# Fitting a minibinder to a bacterial RNA methyltransferase

The surface covered by the binder combined greasy helical faces, a neighbouring loop and a rim of polar side chains. It belonged to ribosomal RNA large subunit methyltransferase H from Coxiella burnetii. All structures and binding effects described here came from computation, with nothing measured at the bench.

Target sequence: MKINVVAVGKRLPAWIKAGFQSYADRLPRDFDLNLIEIAAFKRSKGADLKKIMLQESQQLIDAVPKESEIIVLDRLGEEVDTPTLAQKLSQWRHENRSISLLIGGPEGLSATCIDKARWVWSLSALTLPHALARVIVAEQIYRAWSIITNHPYHR

Starting binder, 67 residues: SFDEADLSPEARAALRRFREDPERYFRETGLPVSEELIAQFVRQVEEAYEAGELDEEFARLFFGLPQ

This is the structural model for those sequences.
Amino acid sequence: MKINVVAVGKRLPAWIKAGFQSYADRLPRDFDLNLIEIAAFKRSKGADLKKIMLQESQQLIDAVPKESEIIVLDRLGEEVDTPTLAQKLSQWRHENRSISLLIGGPEGLSATCIDKARWVWSLSALTLPHALARVIVAEQIYRAWSIITNHPYHR
Amino acid sequence: SFDEADLSPEARAALRRFREDPERYFRETGLPVSEELIAQFVRQVEEAYEAGELDEEFARLFFGLPQ
């Protein structure tokens, strides 16, 4: 199963990508976790933030591989515990389709992105630090994998 | 060496709150962050501080503050 995390923000501190990769490297080939970074538009004073959000959302969609199922990360989505995430990962693996998880910039995702998603996932209803979210997602996926395989990490 | 006084009041408050009790900080955000990941985040903030790299941009990215 291939999981692509497609995230706005390309010129971030190196430890963010390294943090993501540290969990991705622990996963077996069966749970191939990748990071695809999208360049963020500059938010100058007076910038049209809605237009930027729409443009970044379109770039996220355009980066989704053909035949990949879309998941989005959004504050208003469904919060789940690790066992529920593990059930979803098991189901997606059984379907033998790649998954692309979209993470927007500070202004979030367009309605078009959300409408294309088979699932809208929330890490927290309170906040979404868009740069850290990719690292948190990587760890959550690894923890869910450890449940699927009964690996000690999940304990 | 980086000086906390160079941060905006909002960023400085977030940094102090995080460093004072990182576990409480993440619990209050509701983010599902493990002890292992909290320790990694604490280490990254400390390394940036010691390297003089903990500036306003870093703080806003790390704490999810408005741009």

The binder's loop after helix 2 ran along the target's Leu123, Ser124, Thr127, Ile136 and Gln140. Its helix 3 reached from the target's Tyr23 and Arg26 across to Trp15, where helix 4 also rested. Each trial applied swaps to the parent sequence, meaning the best design at that point, and was compared with it.

## Trial 1: E28Q, T29S, G30L, F41L

Together, E28Q, T29S, G30L and F41L were predicted to be harmful. In helix 3, binder Leu41 kept the target's Trp15 and Leu132 but lost Val135 and Ile136, which the larger phenylalanine had reached. Binder Ser29 lacked threonine's backbone hydrogen bond to target Ser124, and Gln28 made no lasting contact. Binder Leu30 gained target Leu128 and Pro129, but the pose shifted, and no single swap could be blamed.

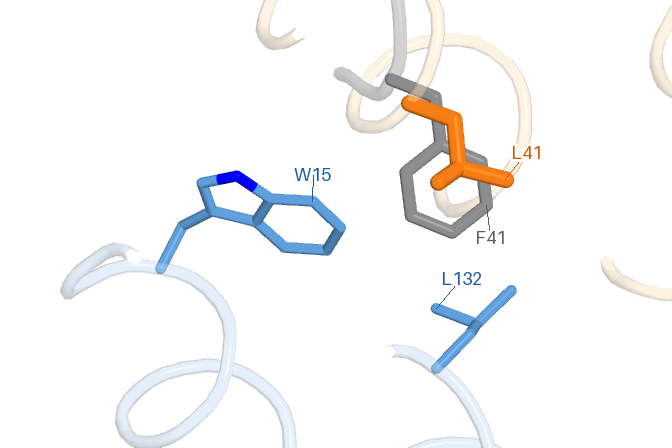
F41L near target Trp15 and Leu132, with the old binder laid onto the new pose (old side chain gray, new orange, target residues blue). Here and below, any dashes link polar atoms that lie close in one sampled model; the description keeps to bonds found in a majority of the models.

## Trial 2: T29H, L31N, L37E, F62D

With T29H, L31N, L37E and F62D, the modelled interface deteriorated severely, and no reliable placement emerged. Binder Leu31, Leu37 and Phe62 had lain against nonpolar target side chains, including Ile136 and Leu132. Polar replacements there would probably be costly to bury, though their effects could not be separated from that of His29.

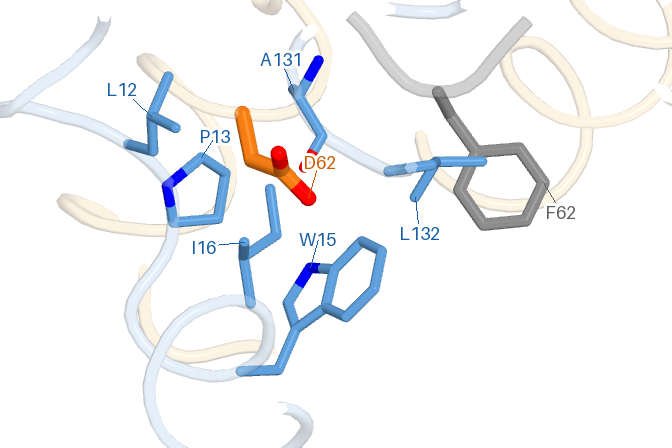
F62D near target Trp15 and Leu132, with the variant laid onto the earlier pose.

## Trial 3: L31R, E36K, L37I, Q44D

The set L31R, E36K, L37I and Q44D was expected to reduce affinity sharply. The binder's position became uncertain. Its Glu36 had formed a salt bridge with target Arg26, which lysine would tend to repel, while its Leu31 had nestled against target Pro129 and Ile136, an awkward setting for arginine. Ile37 and Asp44 may also have contributed.

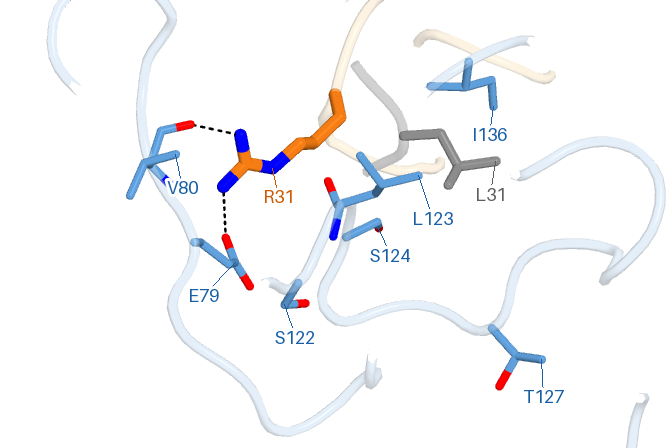
L31R among target Leu123, Ser124, Thr127 and Ile136.

## Trial 4: E36Y

On its own, E36Y was predicted to diminish binding greatly, leaving no dependable pose. Tyrosine can hydrogen-bond, but it lacks the negative charge that paired this helix 3 position with target Arg26. Losing that pairing, or having to fit a bulky ring, was the likely cost.

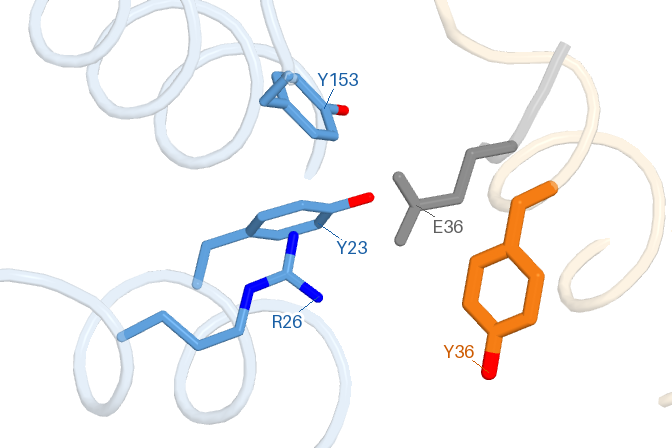
E36Y beside target Tyr23, Arg26 and Tyr153.

## Trial 5: F62N

The modelled interface deteriorated badly with F62N. In helix 4, binder Phe62 had packed against target Trp15 and Leu132, whereas the small, polar asparagine only grazed the stretch from Leu128 to Leu132. The binder shifted, and its Thr29 and Leu31 both left target Thr127, suggesting that the ring had helped position the whole molecule.

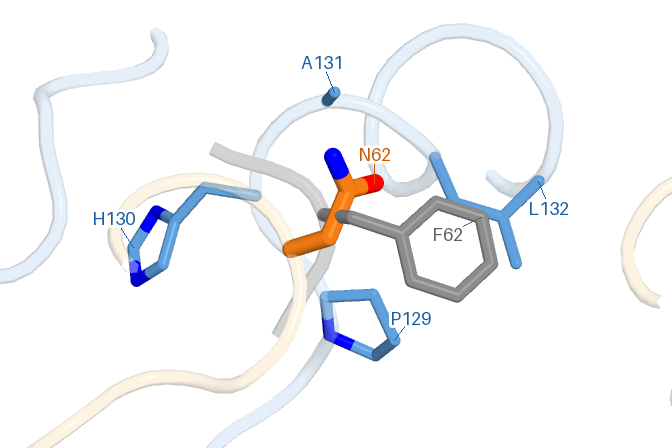
F62N near target Pro129, His130, Ala131 and Leu132, with the old binder laid onto the new pose.

## Trial 6: Q44I

Q44I was predicted to be helpful, and the variant became the parent sequence. Both residues at this helix 3 position touched target Trp15, but isoleucine may have offered its ring a better nonpolar surface than glutamine did. Nearby, binder Gln40 gained a hydrogen bond to target Tyr23, while binder Phe41 lost Trp15, so the benefit could also have been indirect.

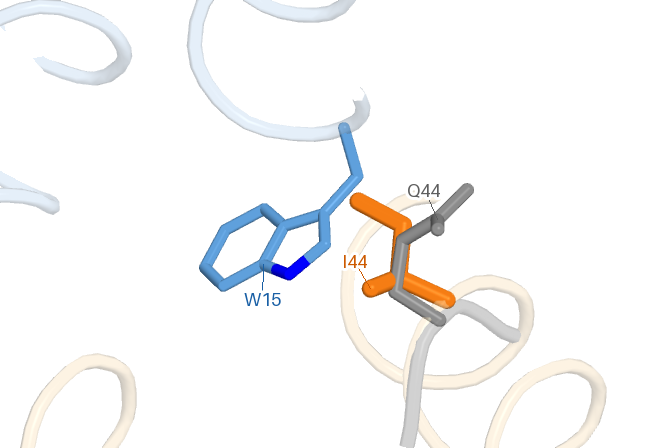
Q44I next to target Trp15.

## Trial 7: L37F

L37F was expected to reduce affinity substantially, and the complex could not be modelled with confidence. Binder Leu37 had fitted among target Tyr23, Ile136 and Glu139. Phenylalanine is also hydrophobic, so the trouble was probably shape: a broad, rigid ring in a space that suited leucine.

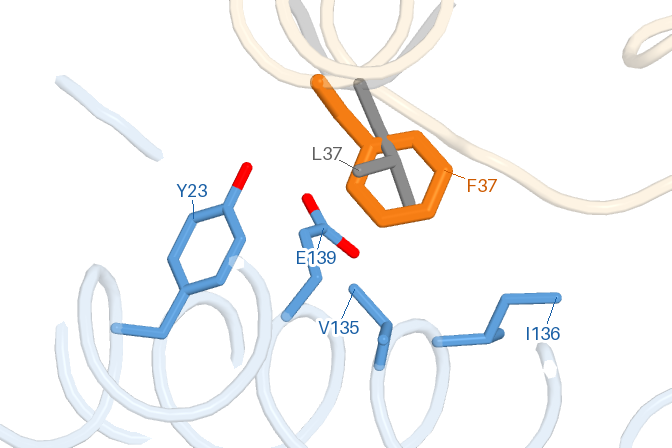
L37F among target Tyr23, Val135, Ile136 and Glu139.

## Trial 8: S34N, E36Q, Q40R, F41Y

Combining S34N, E36Q, Q40R and F41Y was predicted to be very harmful, with no trustworthy pose. In the parent sequence, Ser34 hydrogen-bonded to target Glu139, Gln40 to target Tyr23, and Glu36 to target Tyr153 alongside its Arg26 salt bridge. The swaps altered this entire polar group and removed the negative charge. Binder Tyr41 also brought a hydroxyl to a greasy site.

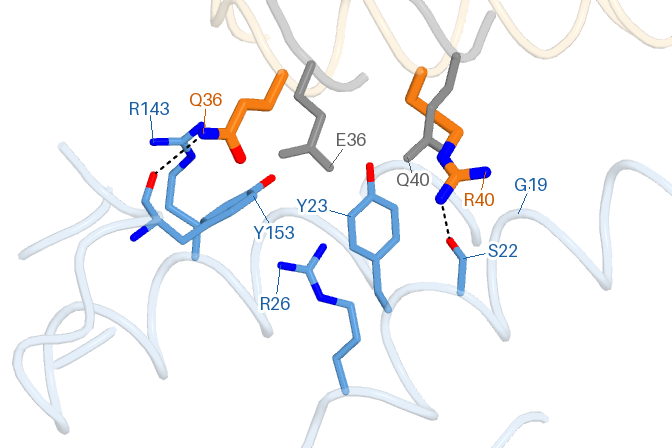
E36Q and Q40R near target Tyr23, Arg26, Arg143 and Tyr153.

## Trial 9: F58V

A large drop in predicted binding followed F58V. Binder Phe58, in helix 4, had rested on target Trp15, but valine made no persistent contact and was probably too short. Binder Leu61 also lost target Leu12 and Pro13, as though this part of the helix had loosened.

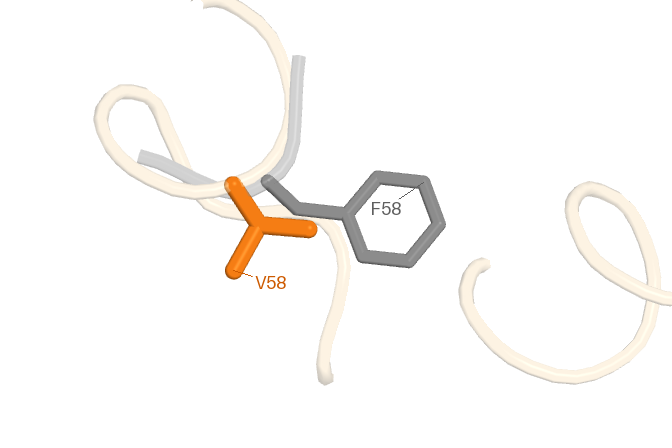
F58V, with the old binder laid onto the new pose and no target residue near enough to draw.

## Trial 10: S1G, R24E, V42S, I44K

S1G, R24E, V42S and I44K made the modelled interface deteriorate markedly. Binder positions 1, 24 and 42 had no stable target contact before or after, and Lys44 still lay on target Trp15. Yet binder Ser34 lost its bond to target Glu139, and binder Glu36 left target Tyr153. Contacts at the swapped positions did not explain this result.

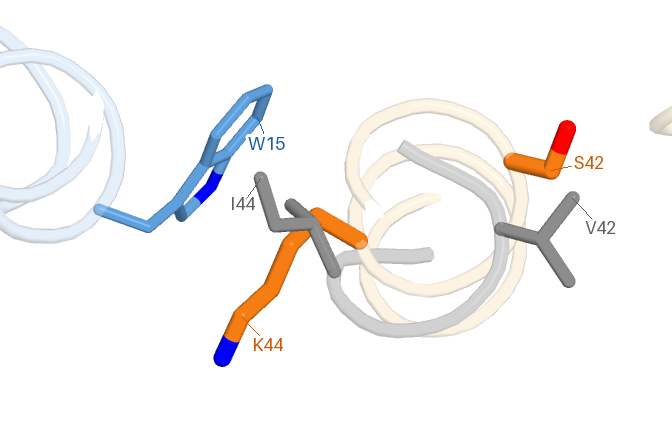
I44K and V42S, shown with target Trp15.

## Trial 11: G30N

G30N was predicted to diminish binding. Binder Gly30, in the loop after helix 2, had merely brushed the target, while asparagine packed against its Leu126. The added contact thus brought no net benefit. Glycine adopts backbone angles that strain most other residues, so the loop may have relied on that freedom.

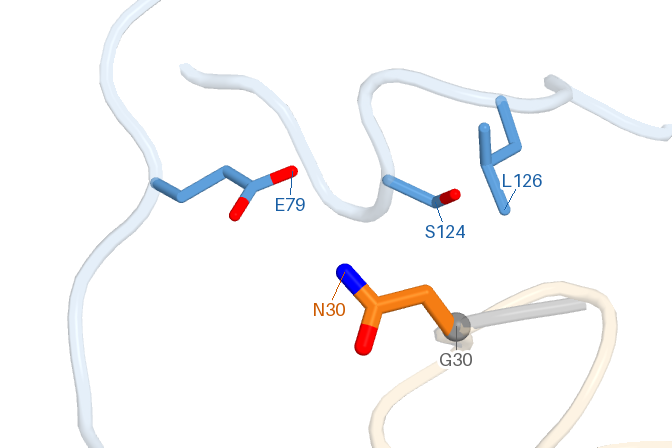
G30N near target Glu79, Ser124 and Leu126.

## Trial 12: S34V

The swap S34V was expected to reduce affinity steeply, and no convincing arrangement of the pair remained. Binder Ser34, just before helix 3, had hydrogen-bonded to target Glu139. Valine has no hydroxyl to offer that carboxylate. Serines in such places often cap the start of a helix too, so both roles may have been lost.

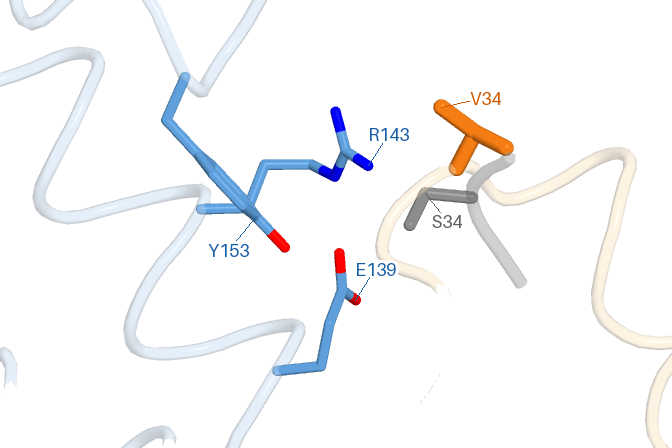
S34V beside target Glu139, Arg143 and Tyr153.

## Trial 13: F62I

F62I was predicted to be strongly harmful. Binder Ile62 retained target Trp15 but no longer reached Leu132. Taken with the asparagine variant, this suggested that hydrophobicity alone was insufficient, and that the site favored a ring broad enough to span both residues.

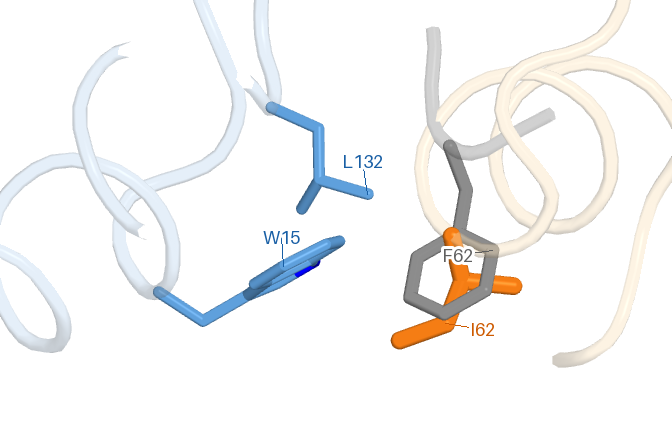
F62I with target Trp15 and Leu132.

## Trial 14: L37V, Q40I, F62M, G64A

The modelled interface deteriorated greatly under L37V, Q40I, F62M and G64A. Binder Val37 lost target Ile136, and Ile40 gave up the hydrogen bond to target Tyr23. Binder Met62 held target Leu132 but not Trp15, again covering only part of phenylalanine's footprint. Binder Ala64 gained packing on target Pro129, but its own effect was hidden within the group.

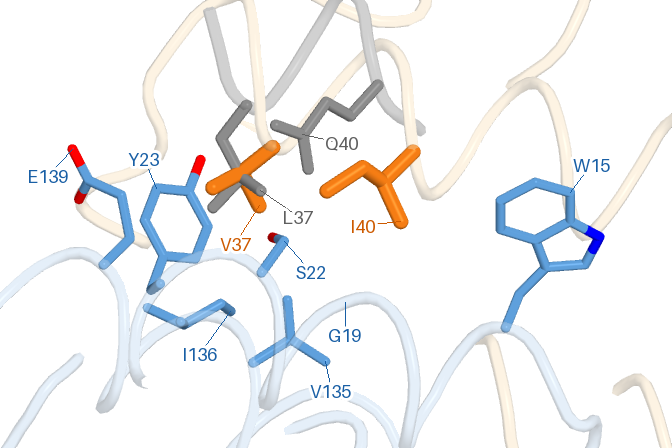
L37V and Q40I near target Trp15, Tyr23, Ile136 and Glu139.

## Trial 15: G64E

G64E was predicted to diminish binding heavily. In the binder's tail, Gly64 had scarcely met target Pro129, whereas glutamate pressed against Thr127, Leu128 and Pro129. Binder Thr29 and Leu31 both lost Thr127 in the process. The long, charged side chain seemed to intrude on a patch that the binder already occupied.

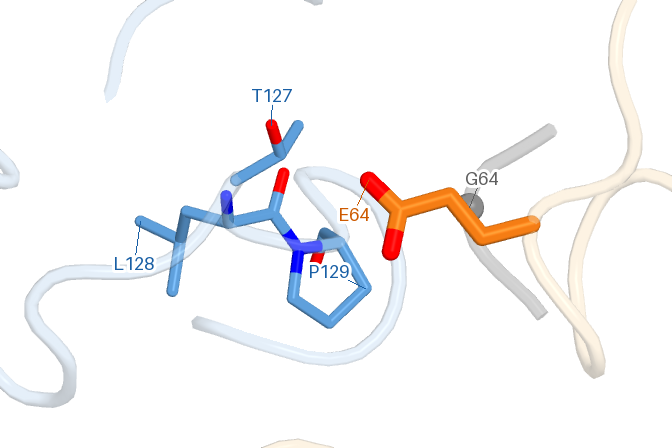
G64E against target Thr127, Leu128 and Pro129.

## Trial 16: L31R, S34T, E36R, F41Y

As a group, L31R, S34T, E36R and F41Y were expected to reduce affinity drastically. No pose was credible. Binder Arg36 would put a positive charge by target Arg26, while binder Arg31 and Tyr41 would bring polar groups toward target Ile136. Even Thr34, which kept a hydroxyl, added a branch. Any of these could have mattered.

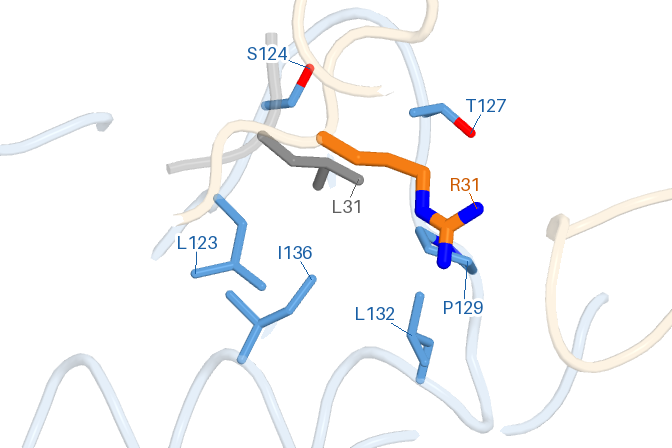
L31R near target Ser124, Thr127, Pro129 and Ile136, with the variant laid onto the earlier pose.

## Trial 17: F26V, Q40L, F58Y, L61F

F26V, Q40L, F58Y and L61F were predicted to be highly harmful and left the binding mode unresolved. Binder Phe26 had touched target Leu132, Phe58 had met Trp15, and Leu61 had covered Leu12, Pro13 and Ala131. Resizing all three may have spoiled the fit, and binder Leu40 could not reproduce glutamine's hydrogen bond to target Tyr23.

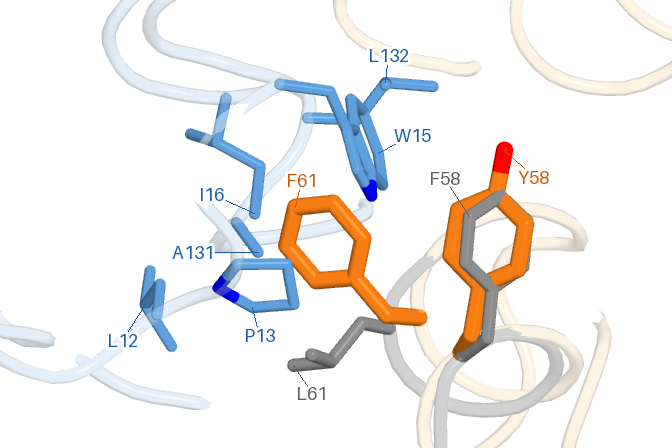
L61F and F58Y near target Leu12, Pro13, Trp15 and Ala131, with the variant laid onto the earlier pose.

## Trial 18: E28L, S34K, F41M, F58S

Predicted binding fell a long way with E28L, S34K, F41M and F58S, and the binder found no well-defined seat. Its Glu28 had been marginal, but the other swaps removed the serine bonded to target Glu139 and the rings resting on target Leu132 and Trp15. The earlier single swaps at positions 34 and 58 made those plausible contributors.

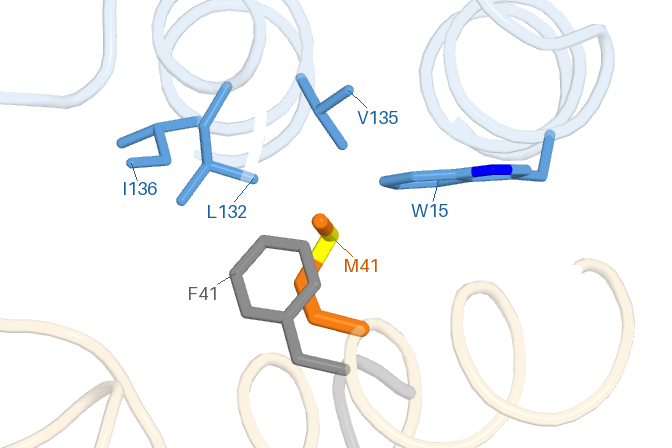
F41M among target Trp15, Leu132, Val135 and Ile136.

## Trial 19: T29Q, Q40F, I44R, G64A

With T29Q, Q40F, I44R and G64A, the modelled interface improved, and all four were kept. Binder Gln29 preserved the backbone bond to target Ser124. Binder Phe40 traded its Tyr23 hydrogen bond for packing on target Trp15 and Gly19, and binder Glu36 picked up a bond to Tyr23. Binder Arg44 stayed on Trp15, where its charged group might favor the aromatic face, and Ala64 packed on target Pro129. No individual swap could be credited.

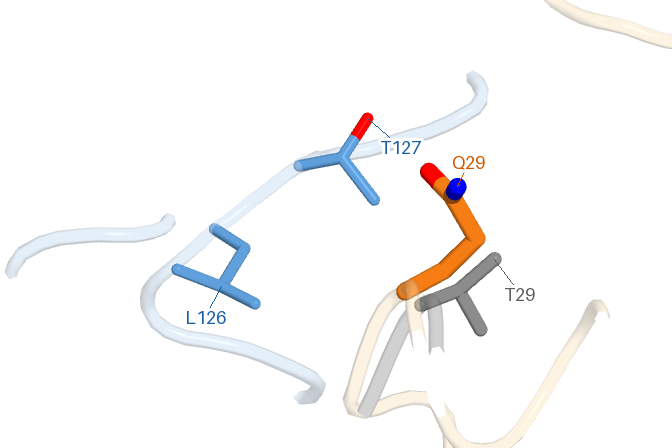
T29Q near target Leu126 and Thr127.

## What this target wants from a binder

The best design carried T29Q, Q40F, Q44R and G64A relative to the start. It had a confidently modelled interface and was predicted to bind far better than the starting binder.

Final sequence: SFDEADLSPEARAALRRFREDPERYFREQGLPVSEELIAFFVRRVEEAYEAGELDEEFARLFFALPQ

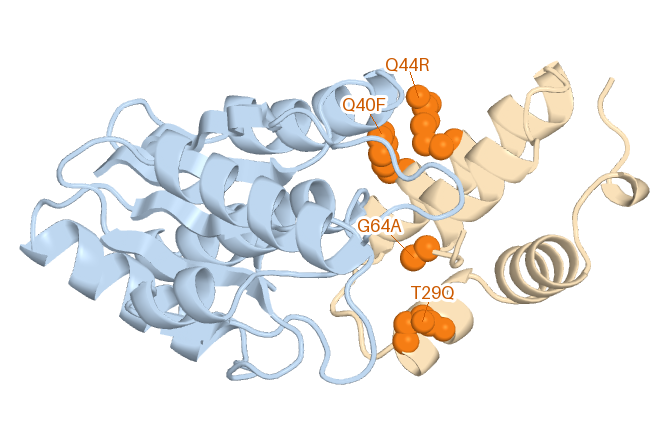
The final complex, with the target pale blue, the binder pale orange and side chains that differ from the start as orange spheres.

The predictions favored a hydrophobic cover over target Trp15, Leu132, Val135 and Ile136. Single swaps supported phenylalanine at binder positions 58 and 62 and leucine at 37. Binder Phe41 and Leu31 also carried the interface, although they were changed only in groups. Position 44 accepted isoleucine or, alongside Phe40, arginine against target Trp15.

At the polar rim, the predictions favored a small hydrogen-bond donor at binder 34 for target Glu139 and an acid at binder 36 for target Arg26. Backbone bonds from binder 29 and Pro32 held target Ser124 and Gln140. Small residues suited the loops, with glycine at binder 30 and glycine or alanine at 64.

The changes to avoid, by these predictions, were shrinking the helix 4 rings, enlarging Leu37, burying polar groups in the greasy patch, removing the rim's hydroxyl or negative charge, and crowding target Thr127 with a long, charged side chain from the binder's tail.